User: The target is the DsrH like protein from unclassified Methanothrix.

Target sequence: MDVFLLTKPPKSERSELCLKLLVRSERSRLYLAGDGVYHLLSQAGEIPPSCDVLACKEDVAARGVVPSGRAEVLDEFYDNLVEEVMESTGRFFSF

Starting binder sequence: NLKKQVEKLLSFLQKLFDRIRAEYDNSGASKDEVDHNYKLLDALEKYYEKLMKNNGLSDEILERFFEILESVLSQLESIANQ

Folding the sequences together gives this model.
Amino acid sequence: MDVFLLTKPPKSERSELCLKLLVRSERSRLYLAGDGVYHLLSQAGEIPPSCDVLACKEDVAARGVVPSGRAEVLDEFYDNLVEEVMESTGRFFSF
Amino acid sequence: NLKKQVEKLLSFLQKLFDRIRAEYDNSGASKDEVDHNYKLLDALEKYYEKLMKNNGLSDEILERFFEILESVLSQLESIANQ
């Protein structure tokens, strides 16, 4: 299981690289924080449908993003992220 | 020993983030970028303490911890070179 943390908005250089690596990963979970939660607004064609998506509740609320049901919204976002990264045998990528 | 290496890297990263955060105006790094990495590092330290209290620090777990802290360091070096 590869774990991706994405904090940059859609159309940024870092987010485009993240999405390219996501497509090449066999099993992945995408954690969205900061401006990364804006990826929930430009959905369907950018995040592979096989990728599980998780979002920081605090950052979603602060930006007025309405969760679409595509992502699981987490209260203790960084605690959950660290637990999964530590228990995963895959790679951790941060953008 | 590996436990000491992990603890040294944790301490080093926290001190380095503190310096970068103190110099935001001159660093070229965004406040949000540094804050996200700080929260990640804080969560990693909290997880380490939980395992330490429960005698859960095997060599395999420490190697995983070191791998992830090296990823955080690489992100920080990218920030510092902007």
């Amino acid at each position: 299981m590869d774990v991706f943390l994405l904090t940059k908005p859609p159309k940024s250089e870092r987010s485009e690289l993240c999405l390219k690596l996501l497509v090449r990963s066999e099993r992945s979970r995408l954690y969205l924080a900061g401006d990364g939660v804006y990826h929930l607004l430009s959905q369907a064609g950018e995040i592979p449908p096989s990728c599980d998506v998780l979002a920081c509740k605090e950052d979603v609320a602060a930006r007025g993003v309405v969760p679409s049901g595509r992502a699981e919204v987490l209260d203790e976002f960084y605690d959950n992220l660290v637990e999964e990264v530590m228990e995963s045998t895959g790679r951790f990528f941060s953008f | 020993n590996l436990k000491k290496q992990v603890e040294k890297l944790l301490s080093f990263l926290q001190k380095l983030f503190d310096r970068i955060r103190a110099e935001y105006d001159n660093s070229g790094a965004s406040k949000d970028e540094v804050d996200h990495n700080y929260k990640l590092l804080d969560a990693l330290e909290k997880y380490y303490e939980k395992l330490m209290k429960n005698n859960g620090l095997s060599d395999e777990i420490l190697e995983r911890f070191f791998e992830i802290l090296e990823s955080v360091l690489s992100q920080l070096e990218s920030i510092a070179n902007q």

Model: All structures and binding effects here are computed estimates, untested by experiment.

User: What does H36I do, in the binder's second helix?

Model: It ranks better and becomes the template for further steps. H36 lies against the target's T7 and A33 and hydrogen-bonds to its Y78. Isoleucine gives up that bond but packs against all three, suggesting that nonpolar contact matters more here.

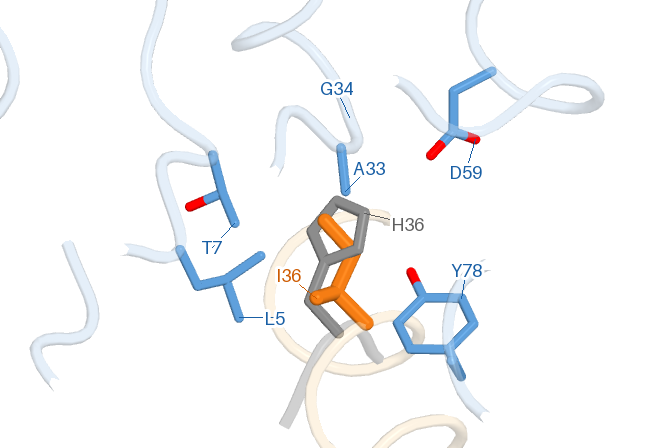
H36I near the target's T7, A33 and Y78, with the old side chain gray, the new one orange and target residues blue. Here and below, any dashes link polar atoms that lie close in one sampled model; the description keeps to bonds found in a majority of the models.

User: And D42N, along the same helix?

Model: This is predicted to be advantageous and joins the template. Neither side chain holds a lasting contact with the target. Elsewhere, binder E33 and R64 settle against target K8 and V85, but the contacts offer no direct explanation.

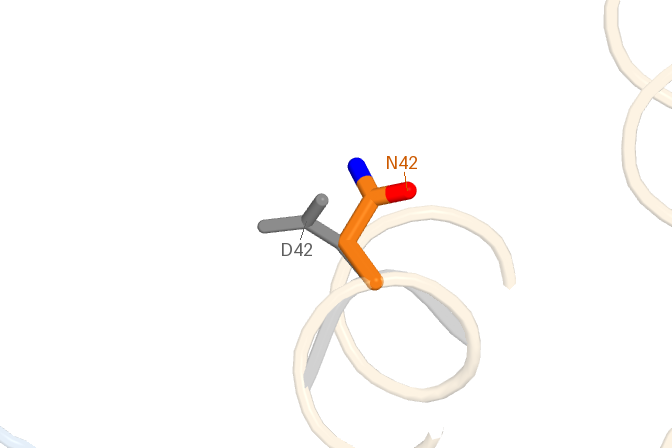
D42N, with no target residue near enough to draw.

User: What about I36F together with L44M?

Model: The pair ranks far worse and is dropped. F36 trades the target's A33 for L5, while M44 meets target V82 just as leucine does. Binder L40 and S71 lose hold of target L81 and F92. The ring may crowd the interface, though either substitution could be responsible.

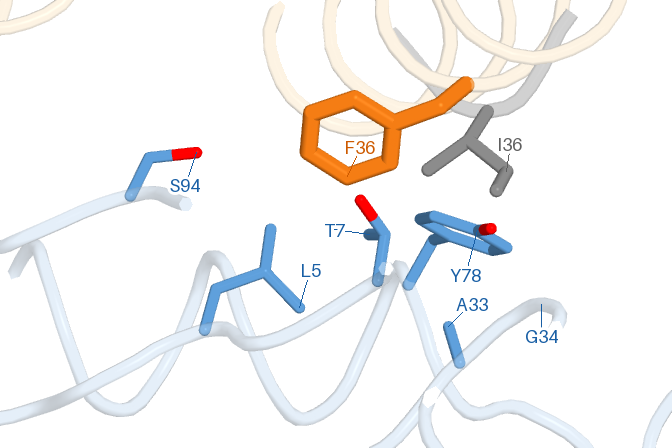
I36F beside the target's L5, T7, A33 and Y78.

User: How does L40P fare?

Model: It is expected to be a much weaker binder. L40 rests on the target's L81, whereas proline meets Y78 instead. Binder I36 loses that tyrosine, and binder K39 loses its salt bridge to target E58. Proline lacks a backbone hydrogen-bond donor and probably distorts the helix.

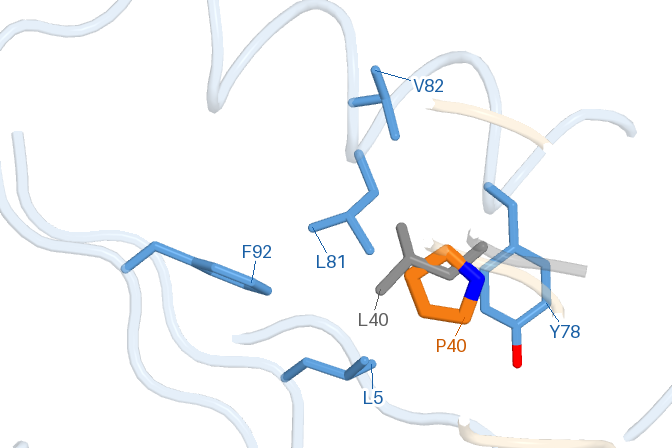
L40P near the target's Y78 and L81.

User: Suppose I36F comes with L44F?

Model: That ranks worse, so the template stands. F36 keeps the target's T7 and gains G34, but loses A33 and Y78. F44 spreads from target V82 onto V85 and M86. Wider contact there does not rescue the pair, and their separate effects are unresolved.

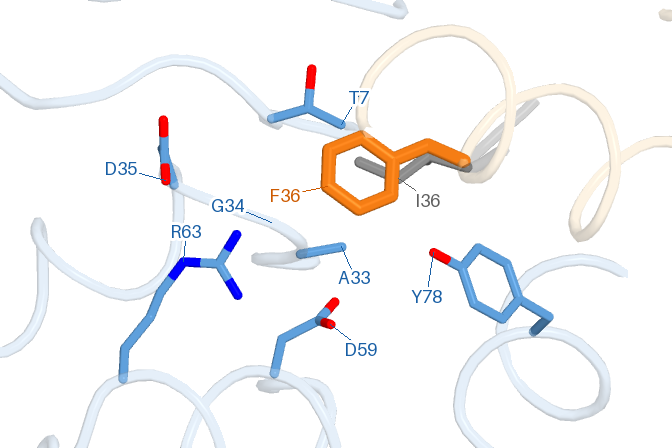
I36F among the target's T7, A33, G34 and Y78.

User: What happens with L40F plus F65L, the latter in the third helix?

Model: This design is expected to be a stronger binder, and both substitutions enter the template. Where L40 engages only the target's L81, F40 also reaches Y78, V82 and F92. L65 retains the old contact with target M86. Better filling of the hydrophobic patch by F40 is a plausible cause, but neither change is isolated.

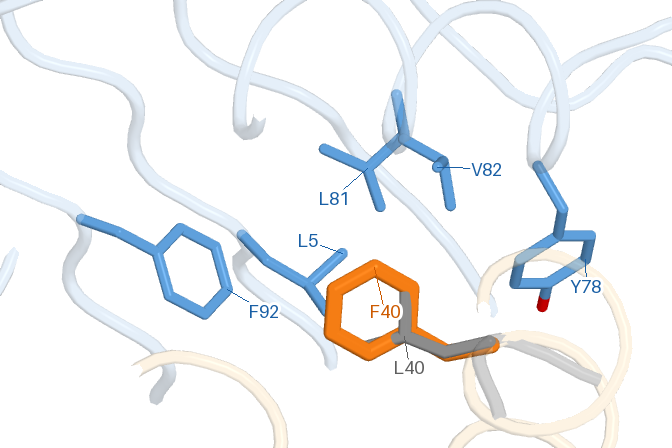
L40F with the target's Y78, L81, V82 and F92.

User: And A43S with I61V?

Model: They are predicted to be tolerated, without gain, and are not kept. Serine preserves alanine's contact with the target's Y78, adding V82 and a hydrogen bond to D79. Position 61 only grazes target M86 either way.

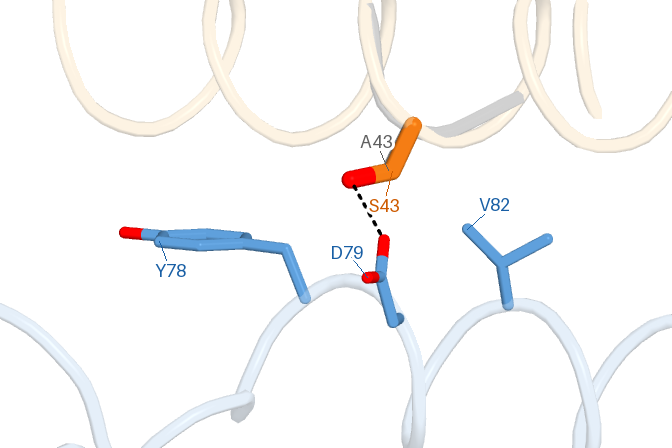
A43S beside the target's Y78, D79 and V82.

User: What does Q75H do in the third helix?

Model: It is predicted to be damaging. Q75 packs against the target's strand residue S94 and hydrogen-bonds to both its backbone and side chain. Histidine keeps only the side-chain bond, perhaps because its ring cannot match the reach of glutamine's flexible amide.

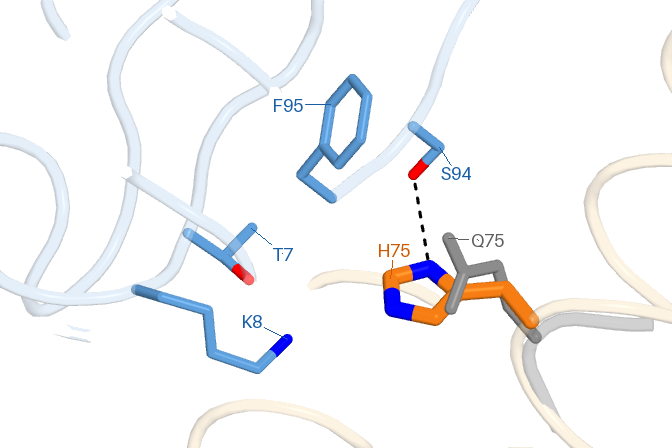
Q75H next to the target's S94 and F95.

User: How about reversing a charge with D32R?

Model: The design ranks about the same, leaving the template unchanged. D32 forms a salt bridge with the target's R63 but sits near its like-charged D35. Arginine pairs with D35 and faces R63, so attraction and repulsion seem simply to swap places.

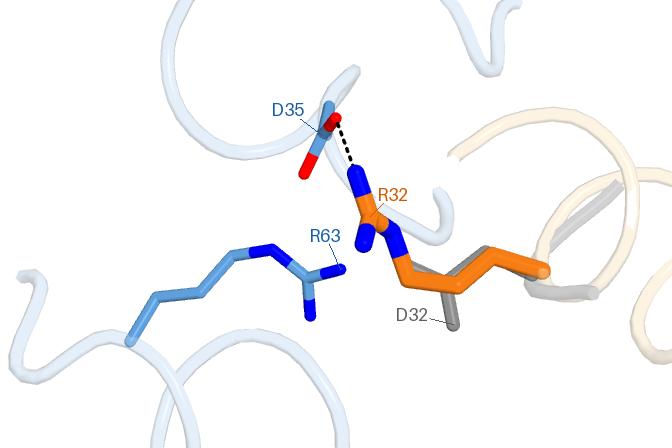
D32R with the target's D35 and R63.

User: And K50R, in the second helix?

Model: It is predicted to be tolerated, but is not adopted. Lysine hardly reaches the target's E83, while arginine forms a salt bridge with it. At the interface's edge, competition from water may cancel the benefit.

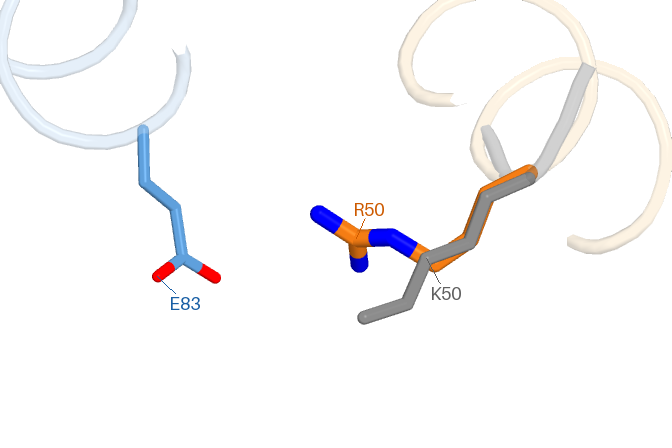
K50R near the target's E83.

User: What does A43S do alone?

Model: It ranks level with the template, which keeps alanine. Serine again adds target V82 and a bond to D79 while retaining Y78. The new bond may merely repay the cost of taking the hydroxyl out of water.

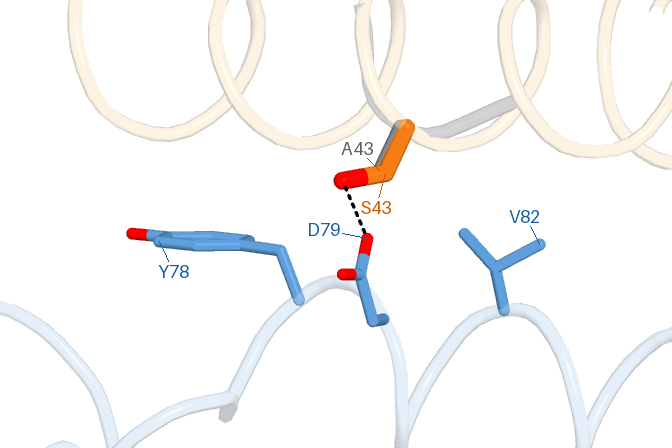
A43S near the target's Y78, D79 and V82.

User: And L44F alone?

Model: A much weaker binder is expected. Phenylalanine extends leucine's contact with the target's V82 to M86, but binder E33 loses its hydrogen bond to target T7 and its packing on K8. The added bulk may shift the helix.

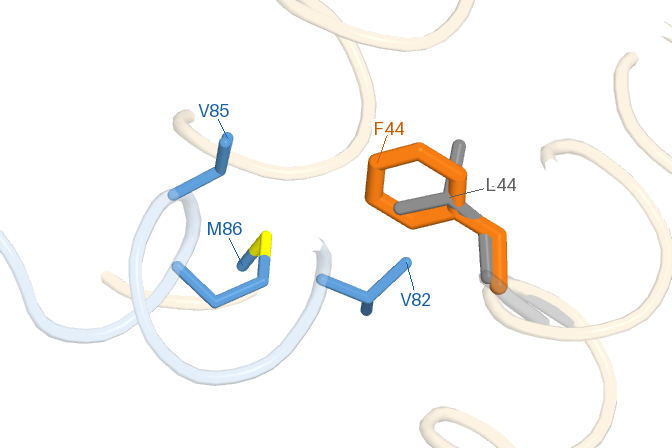
L44F with the target's V82, V85 and M86.

User: What if the ring at 40 grows, with F40W?

Model: That ranks worse. Tryptophan touches the same target residues, Y78, L81, V82 and F92, yet binder I36 loses target A33, and binder E33 loosens from target T7 and K8. The larger ring probably nudges its neighbors away.

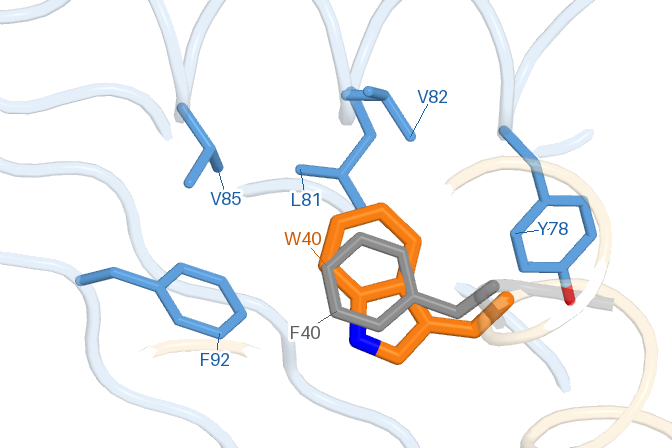
F40W among the target's Y78, L81, V82 and F92.

User: And F40Y?

Model: This too is predicted to be damaging. Tyrosine keeps phenylalanine's partners, but binder I68 loses target F92, and binder E33 loosens as before. The hydroxyl gains no hydrogen bond to the target and likely suits this nonpolar patch poorly.

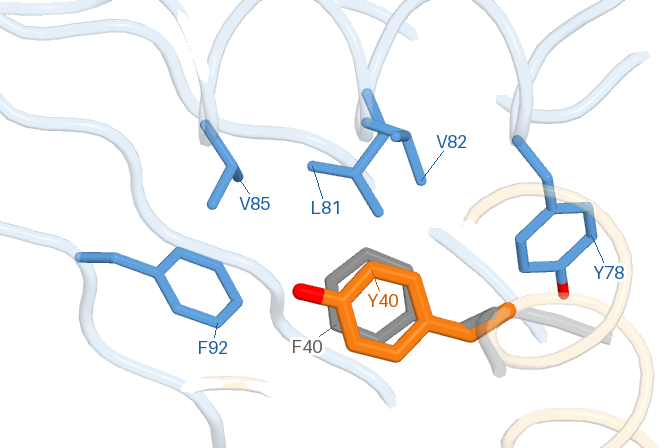
F40Y among the target's Y78, L81, V82 and F92.

User: How does I68W fare in the third helix?

Model: It ranks far worse. Both side chains lie on the target's V85 and F92. Binder K50 gains a salt bridge to target E83, while binder E33 and I36 lose contacts around target T7, K8 and A33. This suggests that the bulky ring tilts the binder.

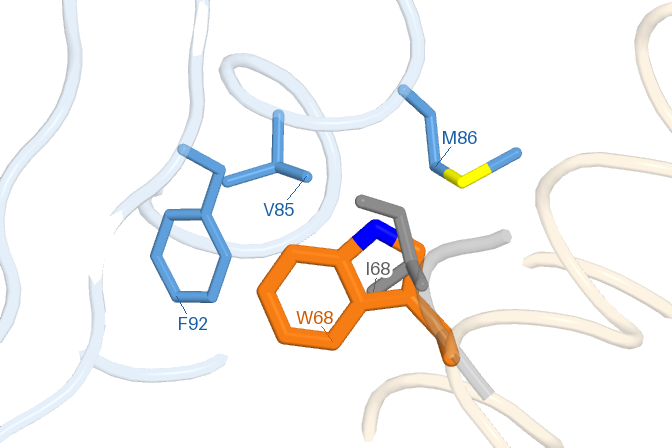
I68W with the target's V85, M86 and F92.

User: What about removing a charge with E33Q?

Model: The ranking is essentially unchanged, and E33 stays. Glutamate hydrogen-bonds to the target's T7 and forms a salt bridge with K8. Glutamine still lies against K8 and hydrogen-bonds to both residues, including T7's backbone, which apparently compensates.

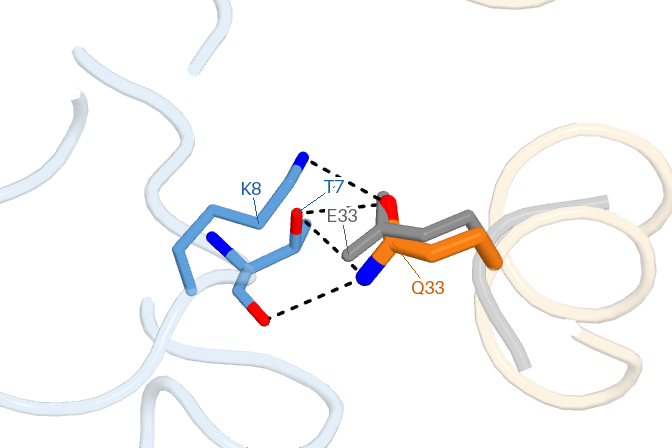
E33Q beside the target's T7 and K8.

User: And Y47N?

Model: It is predicted to be tolerated, though not carried forward. Tyrosine covers the target's V82, E83 and M86, and asparagine retains only V82. The lost contacts seem to contribute little.

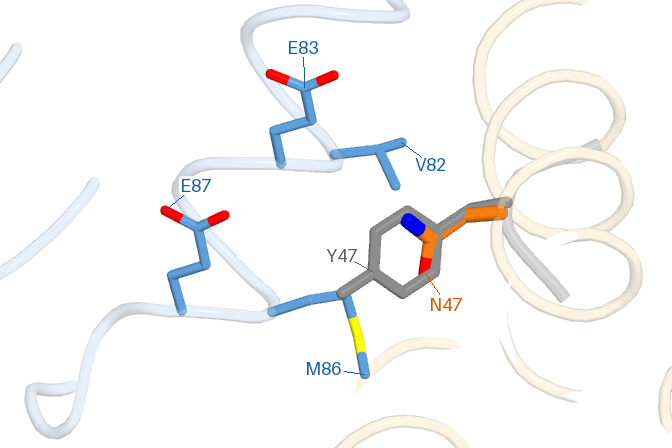
Y47N near the target's V82, E83 and M86.

User: What does F40S do?

Model: It is expected to be a far weaker binder. Serine loses the target's F92 and merely brushes Y78, L81 and V82, probably leaving a hollow where the ring was.

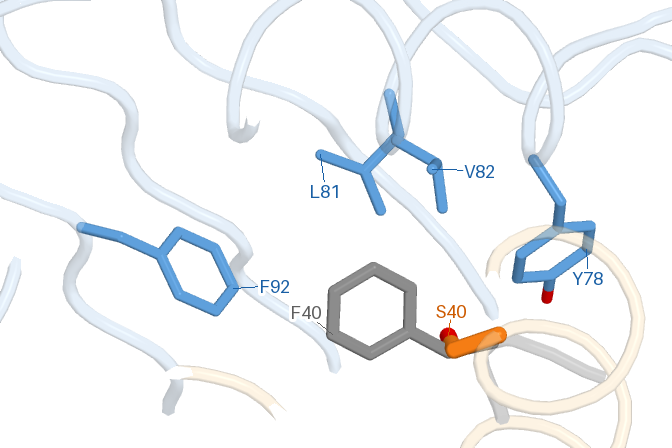
F40S with the target's Y78, L81, V82 and F92.

User: Which design is best overall, and what does this target want?

Model: The template carrying H36I, L40F, D42N and F65L, which ranks far better than the start and has a confidently predicted interface.

Final sequence: NLKKQVEKLLSFLQKLFDRIRAEYDNSGASKDEVDINYKFLNALEKYYEKLMKNNGLSDEILERLFEILESVLSQLESIANQ

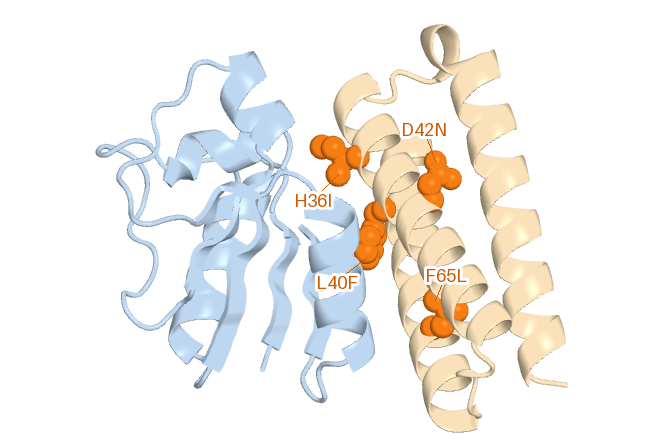
The final complex, with the target pale blue, the binder pale orange and side chains that differ from the start as orange spheres.

The predictions favor a closely fitted hydrophobic center. Binder position 40 does best with phenylalanine against the target's Y78, L81, V82 and F92. Around it, they favor aliphatic side chains: I36 on target T7, A33 and Y78, L44 on V82, and I68 on V85 and F92. Binder L65 rests on target M86, though its own contribution is unknown.

Among polar positions, they prefer glutamine to histidine at binder 75, facing target S94, and asparagine to aspartate at 42. Binder 33 accepts glutamate or glutamine beside target T7 and K8, while 32, 43, 47 and 50 tolerate the changes tried without gain.

They disfavor proline, serine, tyrosine or tryptophan at binder 40, phenylalanine at 44 and tryptophan at 68. Phenylalanine at 36 is suspect too, although it appears only in pairs.